Designing a Nanobody Against the FKBP-Type Domain of Trigger Factor

A phenylalanine on a helix marks the centre of this site, with more aromatic side chains from neighbouring strands close by. It belongs to the target, the FKBP-type PPIase domain of trigger factor from Thioalkalivibrio sulfidiphilus. The binder is a nanobody, a single antibody domain that makes most of its contacts through three variable loops. Residues in both chains are numbered sequentially along the sequences shown.

Target sequence: GDQVIVDFDGSLDGEAFEGGKGEAMPVELGEGRMLAAFEDQLNGMKPGDEKTIDVPFPEDYPAENLKGKTAQFAIKVREVKEPTLP
Starting binder sequence: QVQLQESGGGLVQAGGSLRLSCTASGRIDSNYLVGWFRQAPGKEREFVATVIWGGGSTDYADSVKGRFTISRDNAKNTVYLQMNSLKPEDTAVYYCAAINILSEMRPENVDYWGQGTQVTVSS

Folding the sequences together gives this model.
Amino acid sequence: GDQVIVDFDGSLDGEAFEGGKGEAMPVELGEGRMLAAFEDQLNGMKPGDEKTIDVPFPEDYPAENLKGKTAQFAIKVREVKEPTLP
Amino acid sequence: QVQLQESGGGLVQAGGSLRLSCTASGRIDSNYLVGWFRQAPGKEREFVATVIWGGGSTDYADSVKGRFTISRDNAKNTVYLQMNSLKPEDTAVYYCAAINILSEMRPENVDYWGQGTQVTVSS
């Protein structure tokens, strides 16, 4: 699948949290490596698109501040690329 | 490519303490969880503890809460696991791991694994 390059800024109850912000993160769509609520929302997005999504973290997720909670991620798509290497 | 190198494992009597270290070669982005999994003989790898690389938020498996403490030293690019009040059931190979905070939490989605360090707790 396509590779999407995204910026993201996550919050819990309106407060930014450590580890919630990333820039130019590559995501390989269709690989199932990312939380589904996050990965699925990237389908159909185009460069320059912005979206705030809810990402529910599993009850057993190994980050105490996130487990069982729904964080909000402001997403901005930088690029959408086809795979170009072997 | 980041490499993780564990140290500090060994043999200790029940009730004792050990401190494991995991040093990363290269940059790990702040949106990663870094921590420890362990694998006892005949069992699957299980989560032990994590810390958010860019911050201080931590988490622990129920079996180790109150006994183990994870911490990070920014200057040394290192994560520590302080293991106190060790029990024979803590015997395992301990693996350092780094995984993106937005990943499904499964071993196959871990981006970087260490090679493991043996901890043996005798009764």
């Amino acid at each position: 699948g396509d590779q999407v390059i995204v910026d993201f800024d996550g919050s819990l109850d309106g407060e930014a949290f450590e580890g919630g912000k990333g820039e130019a993160m590559p995501v390989e769509l269709g690989e199932g490596r990312m939380l589904a609520a996050f990965e699925d929302q990237l389908n159909g997005m185009k460069p320059g698109d912005e979206k705030t999504i809810d990402v529910p973290f599993p009850e057993d997720y190994p980050a105490e501040n996130l487990k069982g909670k729904t964080a909000q991620f402001a997403i901005k798509v930088r690029e959408v690329k086809e795979p170009t290497l072997p | 490519q980041v490499q993780l190198q564990e140290s500090g494992g060994g043999l200790v009597q029940a009730g004792g303490s050990l401190r494991l270290s995991c040093t990363a070669s290269g940059r790990i982005d702040s949106n990663y969880l870094v921590g420890w999994f362990r694998q006892a003989p005949g069992k699957e790898r299980e989560f032990v503890a994590t810390v958010i690389w860019g911050g201080g938020s931590t988490d622990y498996a129920d079996s180790v809460k109150g006994r183990f403490t994870i911490s990070r030293d920014n200057a040394k690019n290192t994560v520590y696991l302080q293991m106190n009040s060790l029990k024979p059931e803590d015997t395992a190979v301990y693996y350092c791991a780094a995984i993106n905070i937005l990943s499904e939490m499964r071993p196959e989605n871990v981006d970087y694994w260490g090679q493991g360090t043996q901890v043996t707790v005798s009764s």

The helix phenylalanine is target Phe38, and Phe8 and Phe73 sit near it. Around this greasy patch run loops of a different character: Arg33 with Met34 and Leu35 on one, Tyr61 through Lys67 on another, and Glu18 and Gly19 on a third. In the starting model, binder Leu102, in the third loop, packs against all three phenylalanines, while binder Asp59, in the second loop, pairs its charge with target Lys67. The structures are models and the effects on binding are computed from them; no experiment has tested either.

Each trial below applies one or more swaps to the incumbent, the best design so far. Try to answer each question before reading on.

Trial 1. Suppose glycine 54 to lysine, in the binder's second loop, were present. Would this binder become a poorer binder of the target? Prediction: No, about as good as before. Gly54 has no steady contact with the target, and neither does Lys54. A long charged side chain probably changes little here because it finds no lasting partner. The incumbent stays as it was.

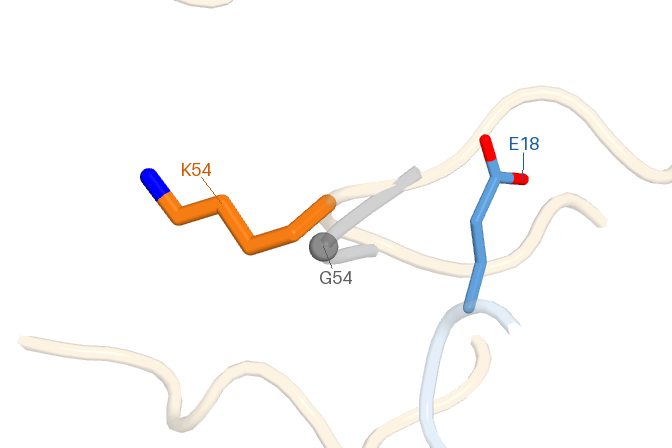
Glycine 54 to lysine on the binder, with target Glu18 drawn; the old side chain is gray, the new one orange and the target blue. These views use one predicted model apiece and draw its polar contacts as dashes; the text follows the consensus of the predictions, so the two can differ.

Trial 2. In which direction do leucine 102 to valine, serine 103 to glutamine and arginine 106 to lysine, all in the third loop, push binding together? Prediction: Downward. Val102 still packs on Phe8, Phe38 and Phe73, adds Met25 and Met34, and keeps its backbone pairing with Leu35. Gln103 rests on Met34, where Ser103 made only glancing contact. Lys106, however, loses the hydrogen bond that Arg106's side chain made to the backbone of Gly32. That loss may matter, but the three swaps came together and none can be blamed alone. The incumbent is unchanged.

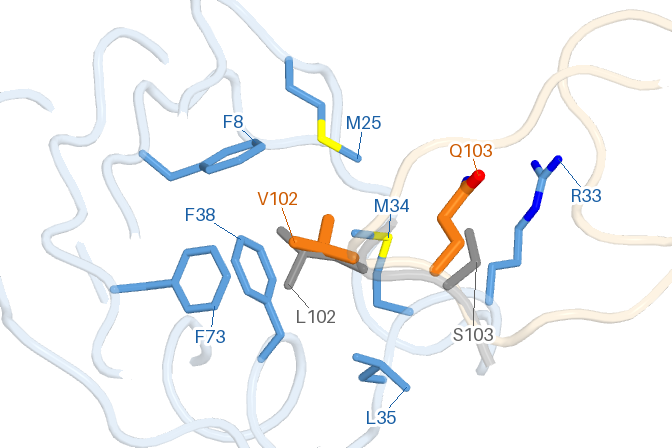
Leucine 102 to valine and serine 103 to glutamine, near target Phe8, Met25, Arg33, Met34, Leu35, Phe38 and Phe73.

Trial 3. Do asparagine 31 to aspartate, in the first loop, and methionine 105 to proline and asparagine 109 to lysine, in the third, leave the binding affinity of the binder intact? Prediction: No, affinity actually increases. Asn31 touches Phe8; Asp31 touches Phe8 and Gly22. Pro105 keeps Met105's contacts with Tyr61 and Pro62. Lys109 keeps the backbone hydrogen bond to Arg33, and its side chain adds one to the backbone of Glu31. A longer, positively charged side chain plausibly suits the neighbourhood of that glutamate, though the gain belongs to the set. All three swaps are carried forward in a new incumbent.

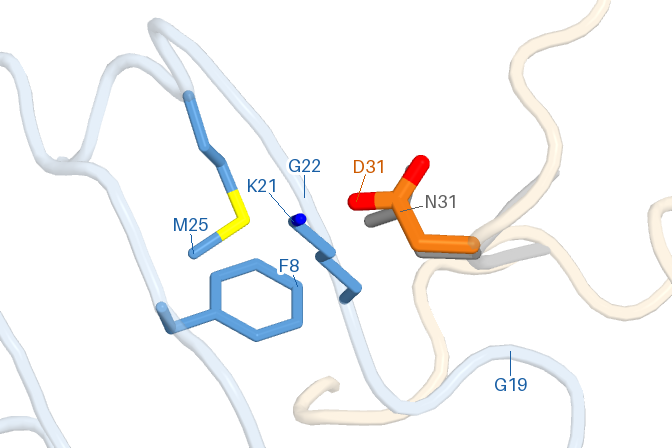
Asparagine 31 to aspartate, beside target Phe8, Gly19, Lys21, Gly22 and Met25.

Trial 4. How would binding to the target shift if the binder took on aspartate 111 to arginine, near the end of the third loop? Prediction: It would probably strengthen. This is a puzzle, because Asp111 forms a salt bridge with target Arg33, while Arg111 puts a like charge beside it and merely packs against it. Lys109 also loses its bond to Glu31's backbone. The local contacts do not explain the gain. One possibility is overall charge: the target has about twice as many acidic residues as basic ones, so a binder with one acid fewer may be favoured. Arg111 joins the incumbent.

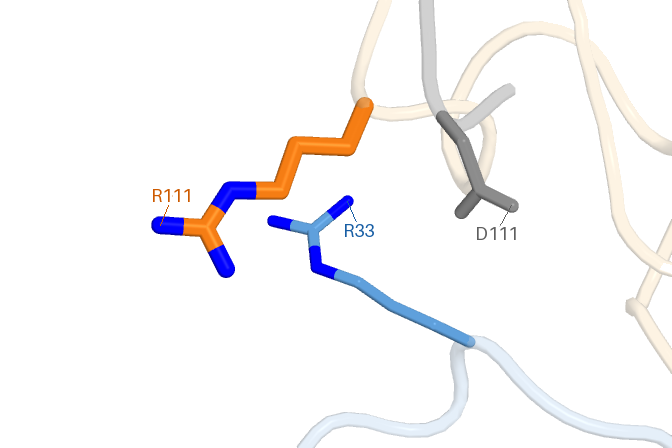
Aspartate 111 to arginine, facing target Arg33.

Trial 5. Is glycine 56 to serine, in the second loop, a neutral change as far as binding goes? Prediction: Yes, neutral. Gly56 only grazes Glu18, whereas Ser56 makes a backbone hydrogen bond to it. The extra bond brings no predicted benefit, perhaps because it lies at a polar spot where water could serve as well. The incumbent keeps Gly56.

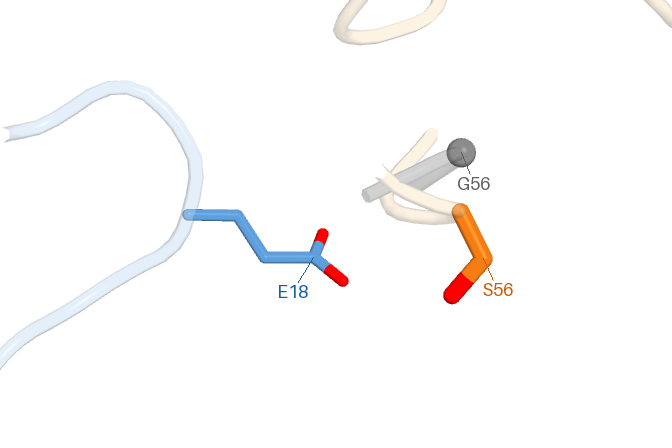
Glycine 56 to serine, next to target Glu18.

Trial 6. Suppose aspartate 59 to valine, in the second loop, were present. Would this binder become a poorer binder of the target? Prediction: Yes, a poorer one. Asp59 forms a salt bridge with Lys67, hydrogen-bonds through its side chain to the backbone of Ala63, and packs on Pro62, Ala63 and Glu64. Val59 keeps only the packing on Pro62 and Glu64. Valine has no charge to offer Lys67, and escaping the like charge of Glu64 apparently does not make up for that. Asp59 stays.

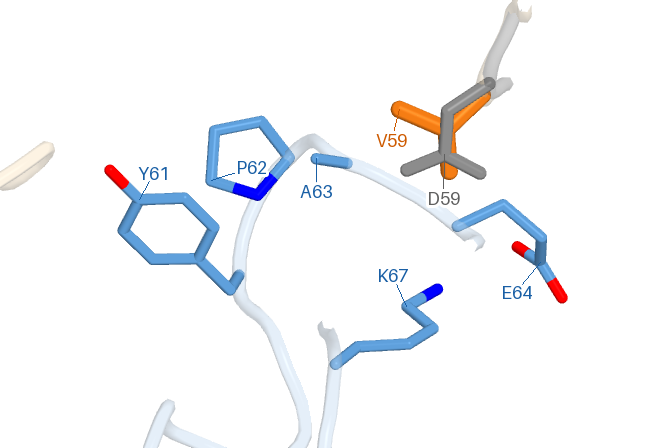
Aspartate 59 to valine, among target Tyr61, Pro62, Ala63, Glu64 and Lys67.

Trial 7. In which direction does arginine 111 to glutamine push binding? Prediction: Nowhere; it stays put. Arg111 packs on Arg33 despite the matching charge, while Gln111 hardly meets it. Since the neutral residue does about as well, the packing seems to count for little. Taken with trial 4, this suggests that losing the aspartate matters more than gaining the arginine. The incumbent keeps Arg111.

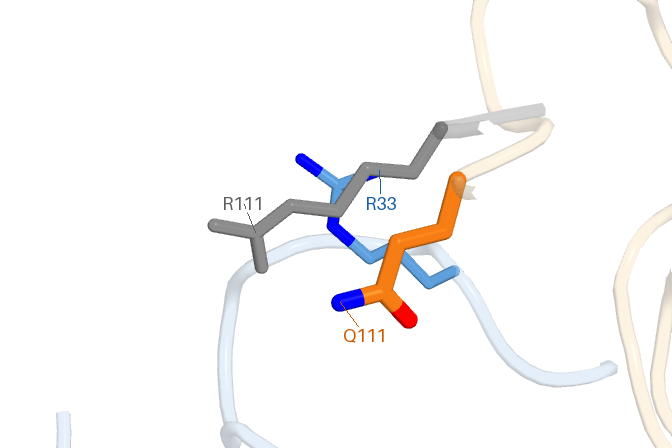
Arginine 111 to glutamine, facing target Arg33.

Trial 8. Does serine 103 to aspartate, in the third loop, leave the binding affinity of the binder intact? Prediction: No, affinity drops. Ser103 has a backbone hydrogen bond to Tyr61; Asp103 loses it and makes only fleeting contact with Arg33, Met34, Leu35 and Tyr61. Elsewhere, Leu33 gives up Pro62 and Ala63, while Ser57 and Thr58 gain hydrogen bonds to Asn65 and Glu64. A likely reason is that a charged group is poorly placed beside Met34 and Leu35, even with Arg33 near. Ser103 remains.

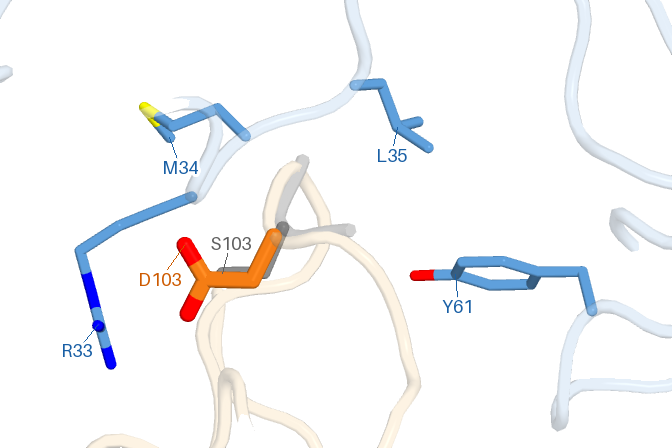
Serine 103 to aspartate, near target Arg33, Met34, Leu35 and Tyr61.

Trial 9. How would binding to the target shift if the binder took on serine 57 to glycine, in the second loop? Prediction: It would probably not shift. Ser57 hydrogen-bonds to Glu18 through both its backbone and its side chain, and Gly57 has no steady contact at all. Leu33 also lets go of Tyr61. That so much can vanish at no predicted cost suggests these polar bonds add little on balance. The incumbent keeps Ser57.

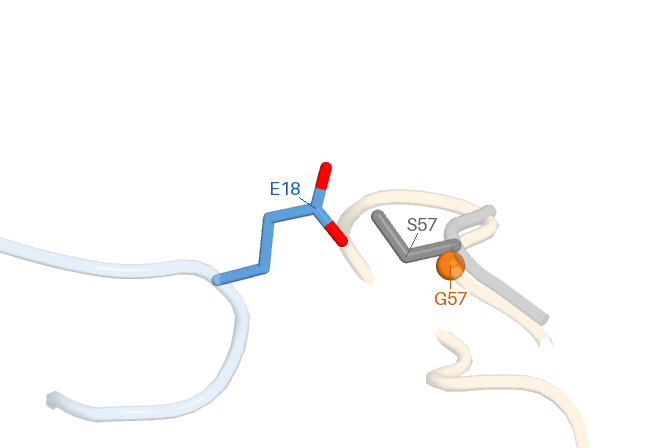
Serine 57 to glycine, next to target Glu18.

Trial 10. Is serine 103 to glycine a neutral change as far as binding goes? Prediction: No, it's beneficial. Gly103 keeps the backbone hydrogen bond to Tyr61 that Ser103 made, and no other contact is seen to change. The contacts therefore do not account for the gain directly; having no side chain at this tight spot may be what helps. Gly103 enters the incumbent.

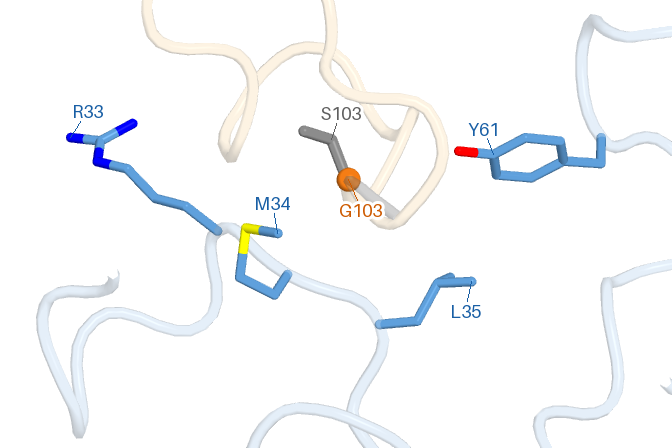
Serine 103 to glycine, near target Arg33, Met34, Leu35 and Tyr61.

Trial 11. Suppose glycine 103 to leucine were present. Would this binder become a poorer binder of the target? Prediction: Yes, a far poorer one. Leu103 does pack on Arg33 and Met34, but the backbone hydrogen bond to Tyr61 disappears, and Leu33 loses Pro62 and Ala63. The likely culprit is bulk: new greasy contact does not repay the disturbance. Gly103 stays.

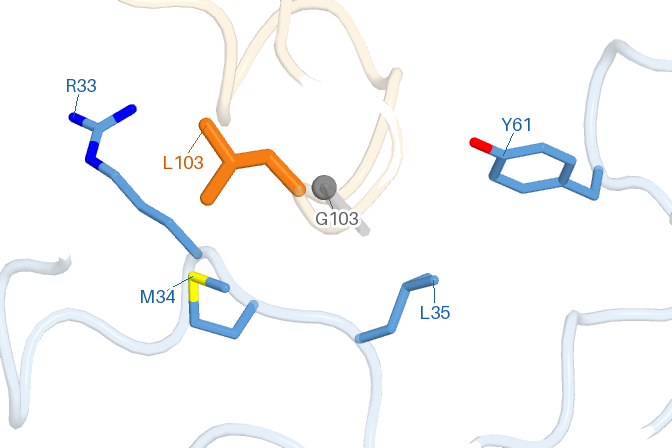
Glycine 103 to leucine, near target Arg33, Met34, Leu35 and Tyr61.

Trial 12. In which direction do serine 30 to aspartate, threonine 50 to tyrosine and leucine 102 to tryptophan, one swap in each loop, push binding together? Prediction: Sharply downward. In the incumbent, Ser30 only grazes Gly19 and Lys21, Thr50's side chain hydrogen-bonds to the backbone of Pro62, and Leu102 packs on Phe8, Phe38, Val55 and Phe73. With the swaps, the model cannot settle on a reliable placement, so there are no new contacts to read. Two much larger aromatic side chains may simply not fit, but the swaps are not separated. The incumbent stands.

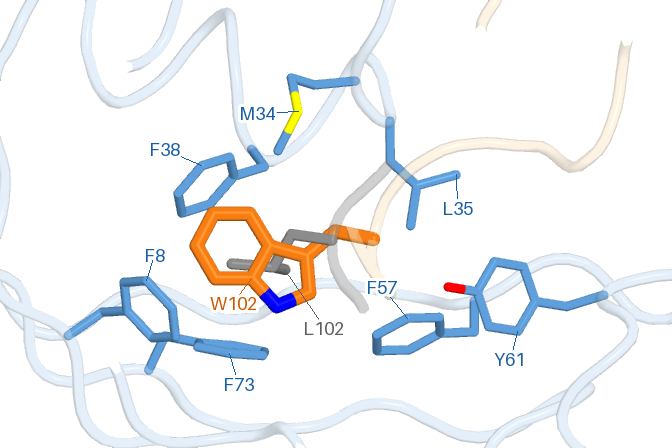
Leucine 102 to tryptophan, among target Phe8, Met34, Leu35, Phe38, Phe57, Tyr61 and Phe73.

Trial 13. Do threonine 50 to proline, aspartate 59 to glycine and leucine 102 to isoleucine leave the binding affinity of the binder intact? Prediction: No, affinity drops a great deal. Pro50 packs on Pro62 but loses the side-chain hydrogen bond. Gly59 gives up the salt bridge with Lys67. Ile102 keeps its pairing with Leu35 and its packing on Phe38 and Phe73, but not on Phe8 or Val55. Trial 6 makes the missing charge at 59 a probable contributor; the other shares remain unknown. The incumbent is unchanged.

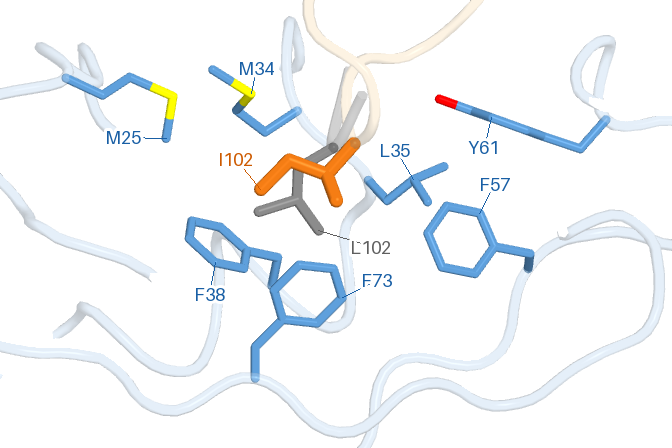
Leucine 102 to isoleucine, among target Met25, Met34, Leu35, Phe38, Phe57, Tyr61 and Phe73.

Trial 14. How would binding to the target shift if the binder took on glycine 103 to proline? Prediction: It would likely weaken, and by a wide margin. Gly103's backbone bond to Tyr61 has no dependable counterpart, because the modelled complex no longer holds a trustworthy arrangement. Proline's rigid ring probably denies the loop the freedom that glycine allows. Gly103 stays.

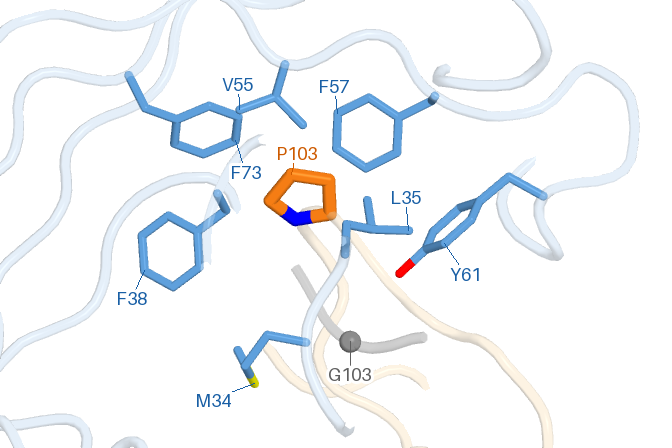
Glycine 103 to proline, laid onto the earlier design's pose, near target Met34, Leu35, Phe38, Val55, Phe57, Tyr61 and Phe73.

Trial 15. Is isoleucine 101 to methionine, in the third loop, a neutral change as far as binding goes? Prediction: No, it's strongly detrimental. Ile101 packs on Phe8, Gly19 and Leu66 and makes a backbone hydrogen bond to Tyr61. With Met101, no placement is certain enough to interpret. Methionine is also greasy, so greasiness alone is evidently not enough; its longer, more flexible shape may fit less well. Ile101 stays.

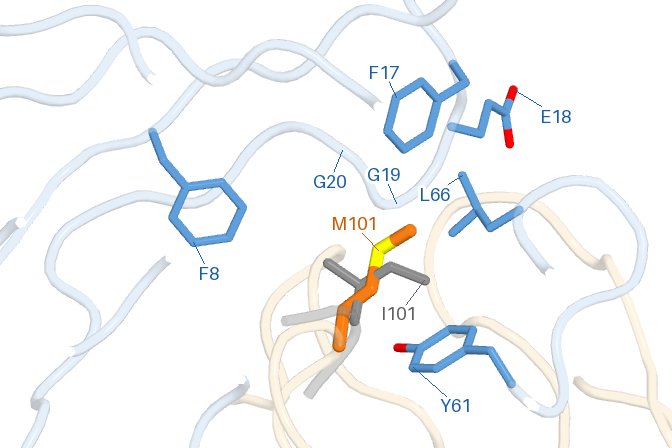
Isoleucine 101 to methionine, near target Phe8, Phe17, Glu18, Gly19, Gly20, Tyr61 and Leu66.

Trial 16. Suppose isoleucine 101 to phenylalanine were present. Would this binder become a poorer binder of the target? Prediction: Yes, a far poorer one. The same Ile101 contacts are at stake, and again the model offers no reliable pose to replace them. An aromatic ring is probably too large for the space that isoleucine fills beside Gly19 and Leu66. The incumbent keeps Ile101.

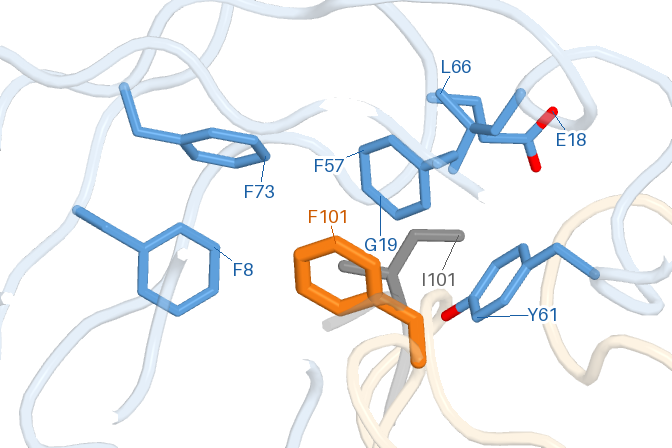
Isoleucine 101 to phenylalanine, near target Phe8, Glu18, Gly19, Phe57, Tyr61, Leu66 and Phe73.

The best design overall is therefore the incumbent from trial 10. It carries Asp31, Gly103, Pro105, Lys109 and Arg111, and it is predicted to bind far better than the starting binder.

Final binder sequence: QVQLQESGGGLVQAGGSLRLSCTASGRIDSDYLVGWFRQAPGKEREFVATVIWGGGSTDYADSVKGRFTISRDNAKNTVYLQMNSLKPEDTAVYYCAAINILGEPRPEKVRYWGQGTQVTVSS

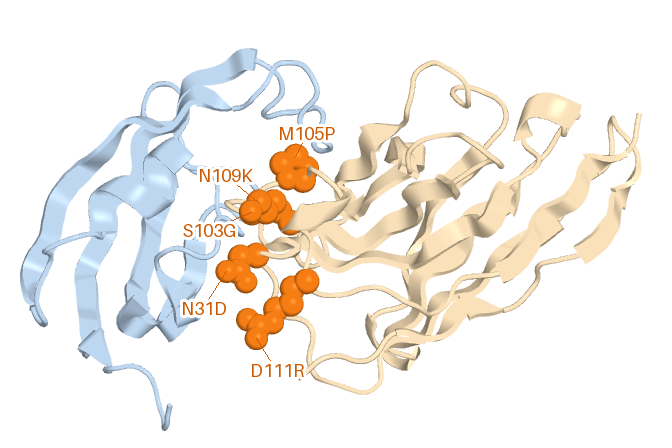
The whole final complex, target pale blue and binder pale orange, with the side chains that differ from the start shown as orange spheres.

What does this target want from a binder? The predictions favor a third loop that fits closely against the greasy centre. Position 101 calls for isoleucine, since both methionine and phenylalanine fare far worse. Position 102 appears to want leucine, packed among Phe8, Phe38, Val55 and Phe73, although every alternative there was tried alongside other swaps. Position 103 favors glycine: serine is acceptable but poorer, and aspartate, leucine and proline all do worse than the residue they replace.

At the Tyr61 to Lys67 loop, position 59 needs an acid to pair with Lys67, and a neutral replacement is best avoided. Thr50 offers a side-chain hydrogen bond to Pro62's backbone, but its worth was never tested alone. Facing Arg33, position 111 does better without an aspartate, and arginine and glutamine serve about equally well. Asp31, Pro105 and Lys109 are favored as a set, with their separate shares unknown.

Near Glu18, positions 56 and 57 tolerate either glycine or serine, and position 54 accepts lysine without gain. The broader lesson is that a contact gained is not always binding gained: in these predictions, fit at the centre outweighs extra hydrogen bonds at the edge.